Biochemist: The target is the isopropylmalate isomerase large subunit from Lentisphaera, possibly one domain of it: MTINFNGKAMSFDSALSIAELLAYVEVDSQRMGIALCLNLEVLPKETWDNTLLSDQDRIDLVVAAPGG

The starting antibody Fv, numbered sequentially along each chain (H: heavy, L: light), is: VH: EVQLQQSGAELVKPGASVKLSCTASGFTISSYIIHWVKQRPEQGLEWIGRIILFTGNTKYDPKFQGKATITADTSSNSAYLQLSSLTSEDTAVYYCSRLDPRNIIDYWGQGTLVTVSA VL: DIQMTQSPSSLSASLGGKVTITCKASQDIENYLAWYQHKPGKGPRLLIHYASTLQPGIPSRFSGSGSGRDYSFSISNLEPEDIATYYCLQLYSSPTFGGGTKLEIK

Folding the sequences together gives this model.
């Protein structure tokens, strides 16, 4: 499986969820101001544990600056 | 087909440094986390540290802070362990291993023997 | 750091017999525990992950169980190829190994 995470390709031998990907690269999923798009659509945080990635998925993670 | 191939045995003098390599085949190392583990003669396994190649971030067991440096080179599909200021306590077999996203260390290299002798 | 206390440090058993090895964690590790077989000259071989899940290609005579802090690993119907050192590994936090168990077959 090959995905694109913030413009960079990653390749894995197995299926994984959005939550597993974020934990693996040490993104704090509880952080305020974090948003994620899957294939250019906003994906709500409550679905991250149960959303499996597919080959060629595009993931864009955006972190807003504090105070905004 | 997934393999981690480690560099050959090293014989080095006290006070020197050594750099060990771990080359991946059958997978792209830049997507994975690589761990390094030490085993002294007739001793158990000790975790040294790991590198998250996607971010470049490293973490070490406090016992190896200042002794070990973990790096990587994505163009050669390789990770490295550098050991500095070698003493007889560093004589050991060193393993690299792969942690996958399901939190499983599934593949290990064959080990590299480092012998520190005057 | 999480300490893993593995018992016993060595075993001697007969062919066809059964052995059991235990690991106790210094805190709850939520089944993030793996069991490895290690033979001289080779890298460790993963047998069991997540306390009880057998790796593909590993014979069913290997098994794991436990939860919380207390975990067990068993080999039934012992064969000569089972001569090795066995380790538990926790992956709840920064990895730590049990002290290992040398298995000999008499």
């Amino acid at each position: 499986m090959t995905i694109n995470f913030n413009g960079k390709a990653m390749s894995f031998d197995s299926a994984l969820s959005i939550a597993e990907l974020l934990a693996y690269v040490e993104v704090d999923s509880q952080r305020m101001g974090i948003a994620l798009c899957l294939n250019l659509e906003v994906l709500p945080k409550e679905t991250w544990d149960n959303t499996l990635l597919s080959d060629q998925d595009r993931i864009d993670l955006v972190v807003a600056a504090p105070g905004g | 087909e997934v393999q981690l191939q480690q560099s050959g045995a090293e014989l080095v003098k006290p006070g020197a440094s050594v750099k060990l390599s771990c080359t991946a085949s059958g997978f792209t190392i830049s997507s994975y986390i690589i761990h390094w583990v030490k085993q002294r003669p007739e001793q158990g396994l000790e975790w040294i540290g790991r590198i998250i190649l996607f971010t470049g971030n490293t973490k070490y067991d406090p016992k190896f802070q200042g002794k070990a440096t973990i790096t990587a080179d994505t163009s050669s599909n390789s990770a490295y362990l550098q050991l500095s200021s070698l003493t007889s306590e560093d004589t050991a077999v060193y393993y690299c291993s792969r942690l996958d996203p399901r939190n499983i260390i599934d593949y290990w290299g064959q080990g590299t023997l480092v012998t520190v002798s005057a | 750091d999480i300490q893993m206390t593995q018992s016993p440090s060595s075993l001697s058993a007969s062919l066809g017999g059964k052995v059991t090895i235990t690991c106790k964690a210094s805190q709850d590790i939520e089944n993030y525990l793996a069991w490895y077989q290690h033979k001289p000259g080779k890298g460790p071989r993963l047998l069991i992950h997540y306390a009880s899940t057998l790796q593909p290609g590993i014979p069913s005579r290997f098994s794991g169980s436990g939860s919380g802090r207390d975990y067990s690993f068993s080999i039934s119907n012992l064969e000569p190829e089972d001569i090795a050192t066995y380790y538990c590994l926790q992956l709840y936090s920064s990895p730590t190994f049990g002290g290992g168990t040398k298995l000999e077959i008499k």

Structural biologist: All structures and outcomes here are computed predictions, untested by experiment.

Biochemist: The first step is H:R102H, in CDR-H3, where the arginine only grazes the target's Ser14. Is that a gain or a loss for binding?

Structural biologist: A predicted gain, so it becomes the parent. H:His102 hydrogen-bonds to the target's Ser14, Glu20 and Ala15 backbone, and rests against Leu16. A compact polar ring probably fits here better than a long, flexible chain.

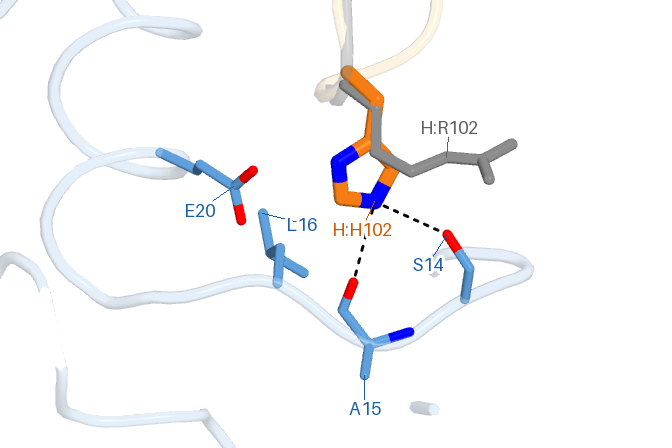
H:R102H beside the target's Ser14, Ala15, Leu16 and Glu20, with the old side chain gray, the new orange and the target blue. These views use one predicted model apiece and draw its polar contacts as dashes; a bond that most other predictions lack is treated as absent in the text.

Biochemist: H:Ile33, in CDR-H1, lies against the target's Tyr24 and hydrogen-bonds to it through its own backbone. Is H:I33K an upgrade?

Structural biologist: No, a large predicted downgrade, with no reliable binding pose. Lysine's length and charge may be hard to accommodate among this parent's neighboring residues.

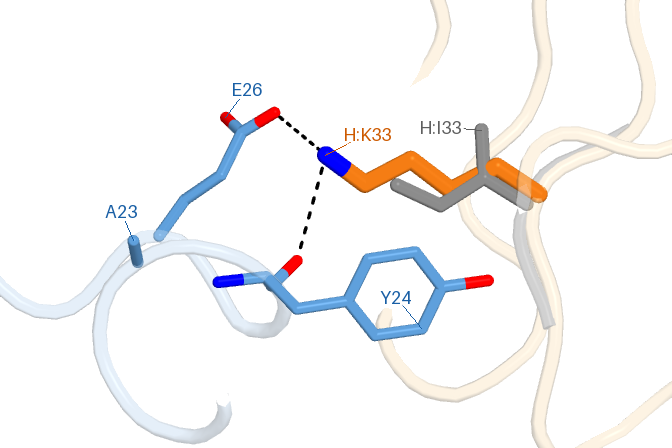
H:I33K with the target's Ala23, Tyr24 and Glu26.

Biochemist: H:Ile52, in CDR-H2, leans on the target's Glu26. Suppose H:I52W were present. Would binding be poorer?

Structural biologist: Yes, much poorer in the prediction, and the placement becomes uncertain. The indole may simply be too bulky.

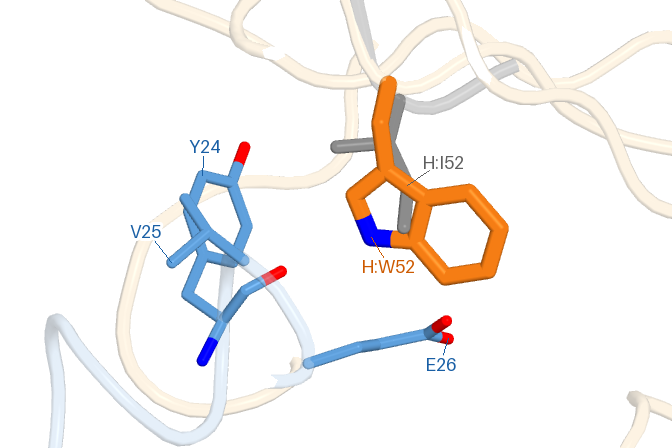
H:I52W overlaid on the parent's pose, with the target's Tyr24, Val25 and Glu26.

Biochemist: In CDR-H3, H:Asp100 brushes the target's Tyr24, while H:Pro101 nestles against Phe12, Leu16 and Tyr24. Up, down or flat after H:D100N+H:P101I?

Structural biologist: Predicted binding is down. H:Asn100 still brushes Tyr24, and H:Ile101 adds the target's Glu20 to proline's contacts, but H:His102 loses Leu16. Proline may hold the loop in shape, though neither mutation is isolated.

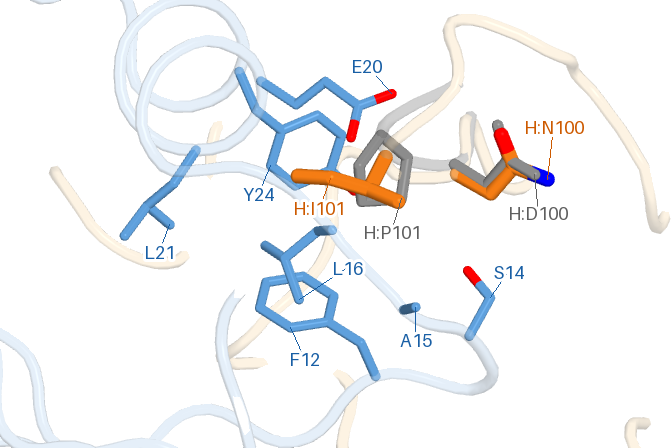
H:D100N+H:P101I with the target's Phe12, Leu16, Glu20 and Tyr24 among the residues drawn.

Biochemist: H:Asn57, in CDR-H2, has no lasting target contact, and H:Asp100 again just skims the target's Tyr24. Verdict on H:N57S+H:D100N?

Structural biologist: Beneficial, as modelled, and both carry forward. H:Ser57 lightly touches the target's Glu26, and H:Asn100 still skims Tyr24. Such faint contacts explain little. Removing a negative charge might suit this acidic target, but the credit belongs to the pair.

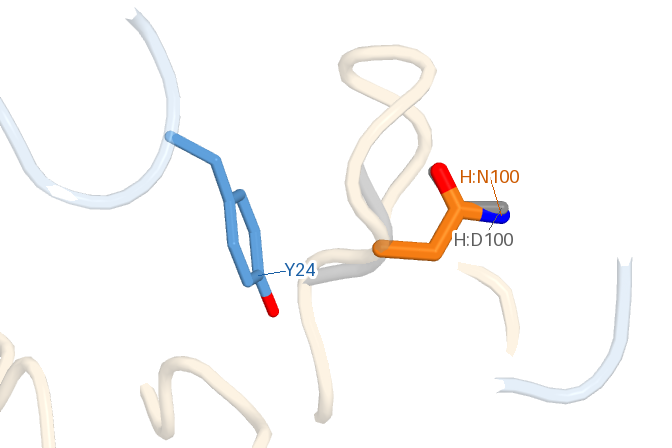
H:D100N near the target's Tyr24.

Biochemist: Back to H:Ile52, against the target's Glu26. Does H:I52L gain or lose?

Structural biologist: It is predicted to lose heavily. H:Leu52 touches both Val25 and Glu26 of the target, so the contacts don't explain the drop. Its different branching may sit poorly in these surroundings.

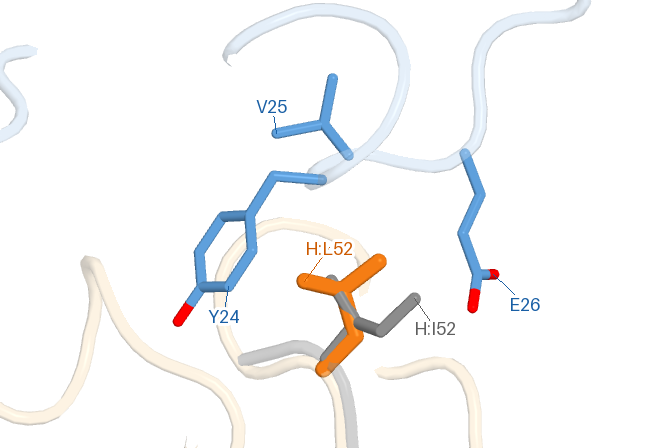
H:I52L with the target's Tyr24, Val25 and Glu26.

Biochemist: Now H:I52L+H:N103F changes that same isoleucine and a CDR-H3 asparagine with no stable target contact. An upgrade over the parent?

Structural biologist: No, a sideways move in the prediction, so the parent stays. H:Leu52 again meets the target's Val25 and Glu26, while H:Phe103 lies against Ala23 and Tyr24. Compared with leucine alone, that added hydrophobic contact seems to recover the loss.

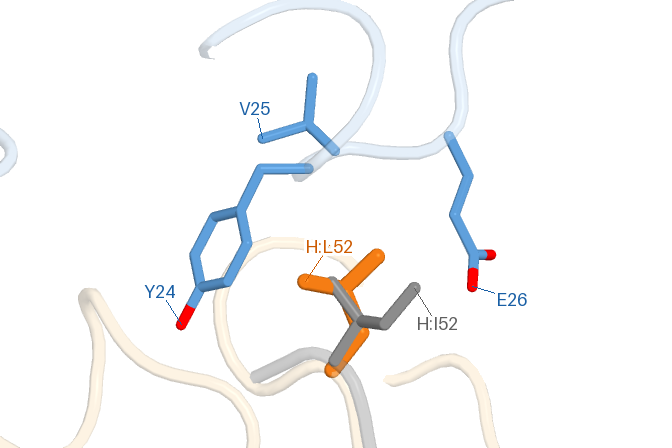
H:I52L, from the paired variant, with the target's Tyr24, Val25 and Glu26.

Biochemist: Suppose we have H:I33K+H:I52L, replacing the isoleucines on the target's Tyr24 and Glu26. Would it bind more poorly?

Structural biologist: No, it is predicted to bind better, and becomes the parent. H:Lys33 keeps the Tyr24 contacts, adds a hydrogen bond to that residue's backbone and forms a salt bridge with Glu26. H:Leu52 now rests on the target's Val25, as does H:Thr55, and H:Ser57 hydrogen-bonds to Glu26, though H:Ser31 loses the target's Phe12. Each mutation alone is strongly unfavorable, so they appear coupled: leucine may leave room for lysine to reach the carboxylate.

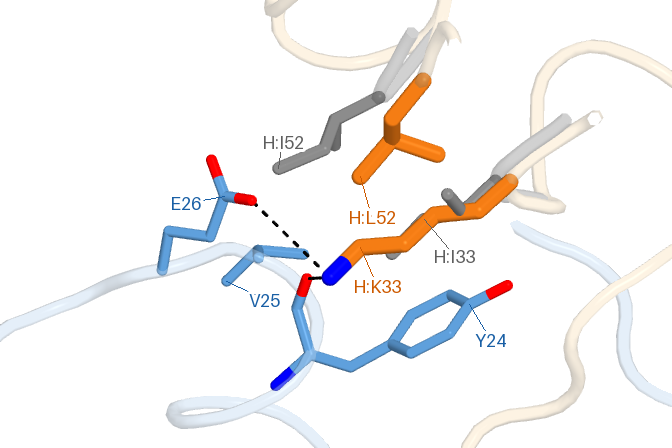
H:I33K+H:I52L with the target's Tyr24, Val25 and Glu26.

Biochemist: H:K33G+H:H102D replaces that lysine and the histidine engaging the target's Ser14, Ala15, Leu16 and Glu20. Up, down or flat?

Structural biologist: Far down, by prediction, with no dependable pose. Glycine cannot make the salt bridge, and aspartate would bring negative charge near Glu20. Either could be responsible.

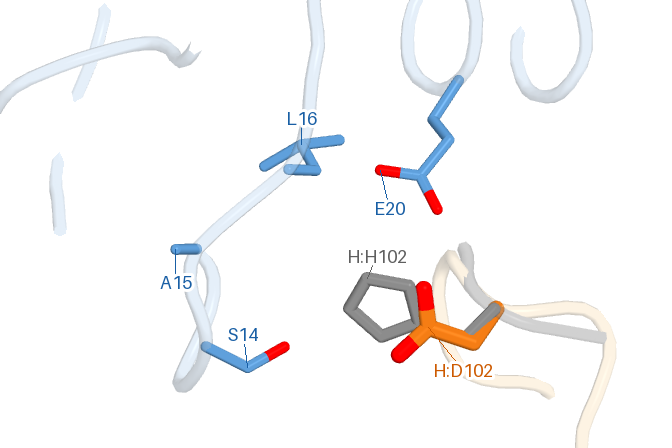
H:H102D overlaid on the parent's pose, with the target's Ser14, Ala15, Leu16 and Glu20.

Biochemist: H:Ser31, in CDR-H1, sits against the target's strand at Met10 and Ser11, hydrogen-bonding to the Ser11 backbone. Verdict on H:S31F?

Structural biologist: Strongly detrimental in the model. H:Phe31 touches the target's Ala9, Met10 and Ser11, and its backbone bonds to Tyr24, but the Ser11 hydrogen bond disappears. This strand probably prefers a small polar neighbor.

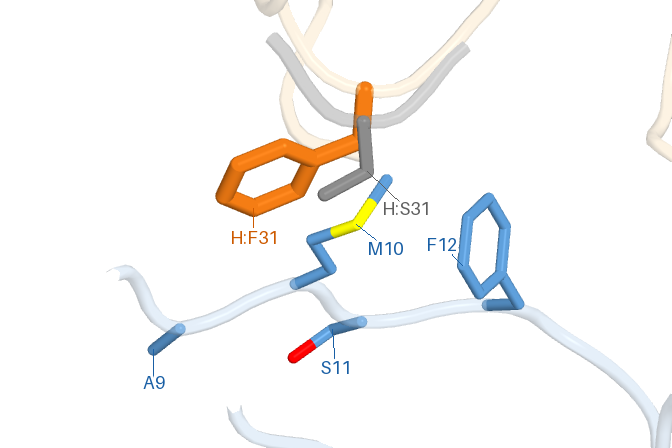
H:S31F with the target's Ala9, Met10, Ser11 and Phe12.

Biochemist: H:H102R restores arginine where histidine bonds to the target's Ser14, Ala15 and Glu20 and touches Leu16. Gain or loss?

Structural biologist: A large predicted loss. Arginine keeps the Ala15 backbone bond and forms a salt bridge with Glu20, but gives up Ser14 and Leu16. H:Thr55 also leaves the target's Val25, and H:Asp106 comes near the target's like-charged Asp13. Histidine's fit apparently outweighs a salt bridge.

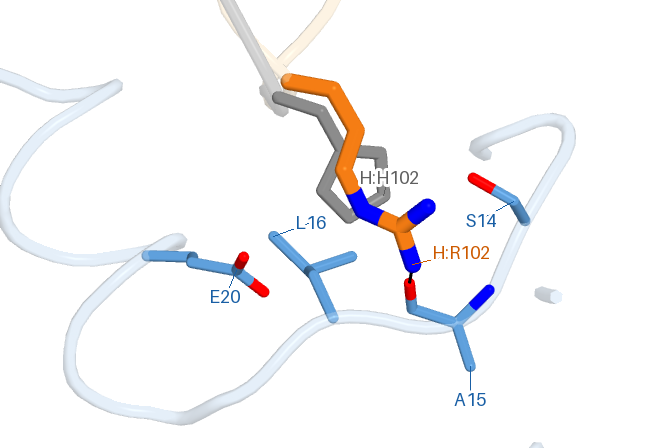
H:H102R with the target's Ser14, Ala15, Leu16 and Glu20.

Biochemist: H:Tyr32 lies on the target's Phe12 and hydrogen-bonds to Asp13's side chain and backbone, while H:Leu52 touches Val25. Is H:Y32I+H:L52M an upgrade?

Structural biologist: No, a steep predicted downgrade, without a trustworthy pose. Isoleucine lacks tyrosine's ring and hydroxyl, and methionine could disturb the fit around H:Lys33. Their effects can't be separated.

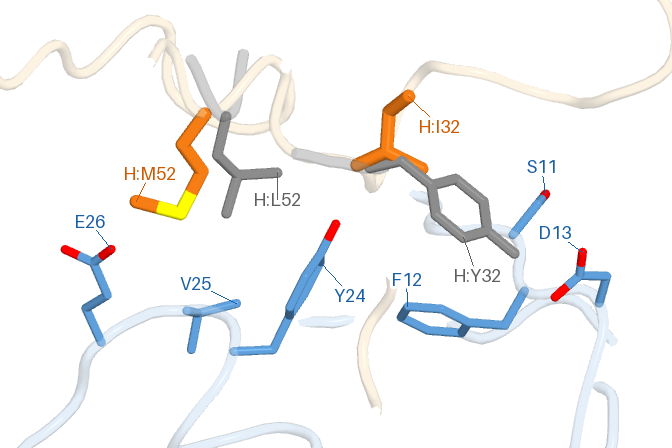
H:Y32I+H:L52M with the target's Ser11 to Asp13 and Tyr24 to Glu26.

Biochemist: Suppose H:S31L+H:L99T replaces the serine on the target's Met10 and Ser11, and the CDR-H3 leucine whose backbone bonds to Tyr24. A poorer binder?

Structural biologist: Yes, expected to be far poorer, and no convincing pose emerges. Losing the serine hydroxyl again may matter, but threonine could also unsettle CDR-H3.

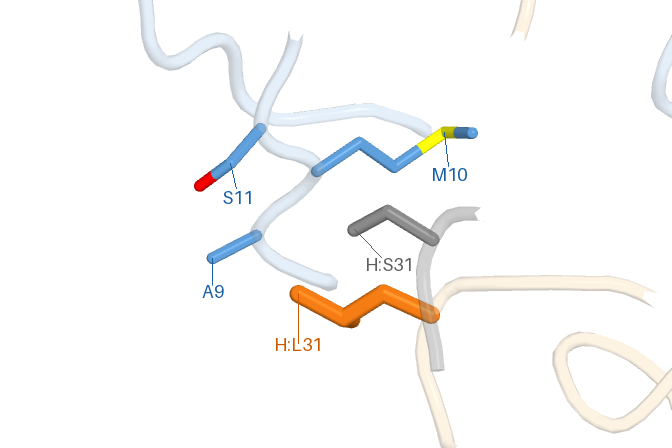
H:S31L with the target's Ala9, Met10 and Ser11.

Biochemist: H:Y32I+H:R50H changes the tyrosine on the target's Phe12 and Asp13, and a CDR-H2 arginine salt-bridged to Glu26. Up, down or flat?

Structural biologist: Predicted binding is sharply down. H:Ile32 only grazes the target's Ser11, Phe12 and Tyr24, and H:His50 scarcely reaches Glu26. Two polar anchors go together, and both losses probably contribute.

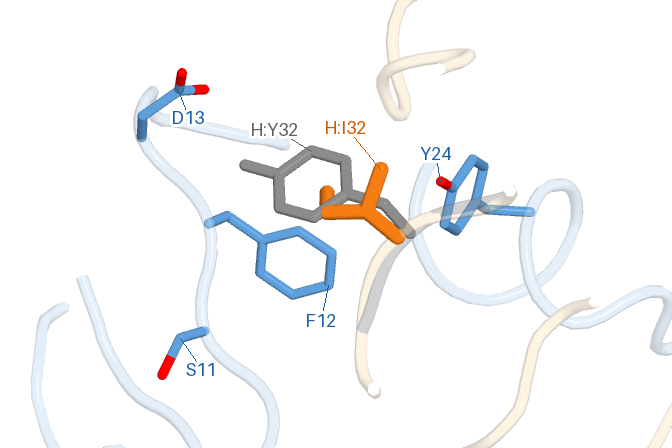
H:Y32I with the target's Ser11, Phe12, Asp13 and Tyr24.

Biochemist: H:Leu99 meets the target's Tyr24 only through its own backbone. Verdict on H:L99W?

Structural biologist: Very detrimental, as computed. The backbone bond survives, and H:Ser31 and H:Phe54 pick up the target's Phe12 and Val25, respectively. However, H:Thr55 loses Val25 and H:Ser57 loses its bond to Glu26. The large ring may act indirectly by shifting the loops.

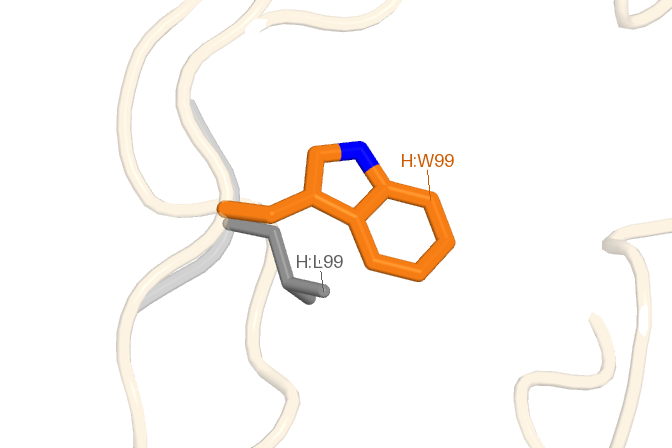
H:L99W, with no target residue close enough to be drawn.

Biochemist: H:K33Q+H:L99I changes the lysine holding the target's Tyr24 and Glu26, along with that same leucine. Gain or loss?

Structural biologist: A severe predicted loss, with the pose left uncertain. Neutral glutamine cannot form the salt bridge, and isoleucine's branching may alter the loop, but neither is isolated.

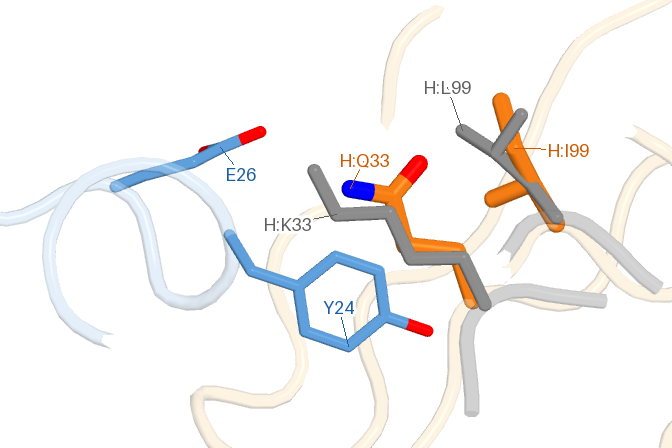
H:K33Q+H:L99I with the target's Tyr24 and Glu26.

Biochemist: Which design is best overall?

Structural biologist: The one carrying H:I33K+H:I52L+H:N57S+H:D100N+H:R102H. It has a confidently modelled interface and is predicted to bind far better than the start. Its sequence is: VH: EVQLQQSGAELVKPGASVKLSCTASGFTISSYKIHWVKQRPEQGLEWIGRILLFTGSTKYDPKFQGKATITADTSSNSAYLQLSSLTSEDTAVYYCSRLNPHNIIDYWGQGTLVTVSA VL: DIQMTQSPSSLSASLGGKVTITCKASQDIENYLAWYQHKPGKGPRLLIHYASTLQPGIPSRFSGSGSGRDYSFSISNLEPEDIATYYCLQLYSSPTFGGGTKLEIK

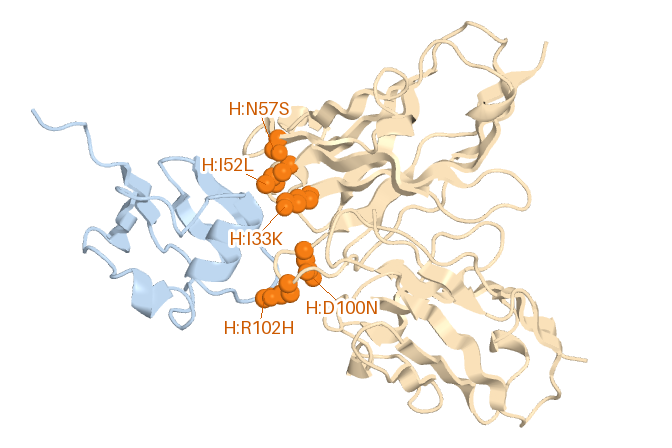
The whole final complex, with the target pale blue, the binder pale orange and the side chains that differ from the start as orange spheres.

Biochemist: What does this target want from a binder?

Structural biologist: The predictions favor heavy-chain loops that meet its acidic residues with positive or hydrogen-bonding side chains. The target's Glu26 takes H:Lys33, H:Arg50 and H:Ser57, its Asp13 takes H:Arg98 and H:Tyr32, and its Ser14 and Glu20 take the compact H:His102. Small, polar H:Ser31 suits the target's Ser11 backbone.

Hydrophobic contacts fill the space between. H:Pro101 covers the target's Phe12, Leu16 and Tyr24, H:Phe54 meets Phe5, Lys8 and Met10, and H:Leu52 and H:Thr55 rest on Val25. The backbones of H:Lys33 and H:Leu99 both hold the target's Tyr24.

The predictions argue against bulky aromatics at H:31, H:52 and H:99, arginine at H:102, and stripping away the polar anchors. They also favor treating H:33 and H:52 as a unit, since lysine and leucine help together where either alone does harm.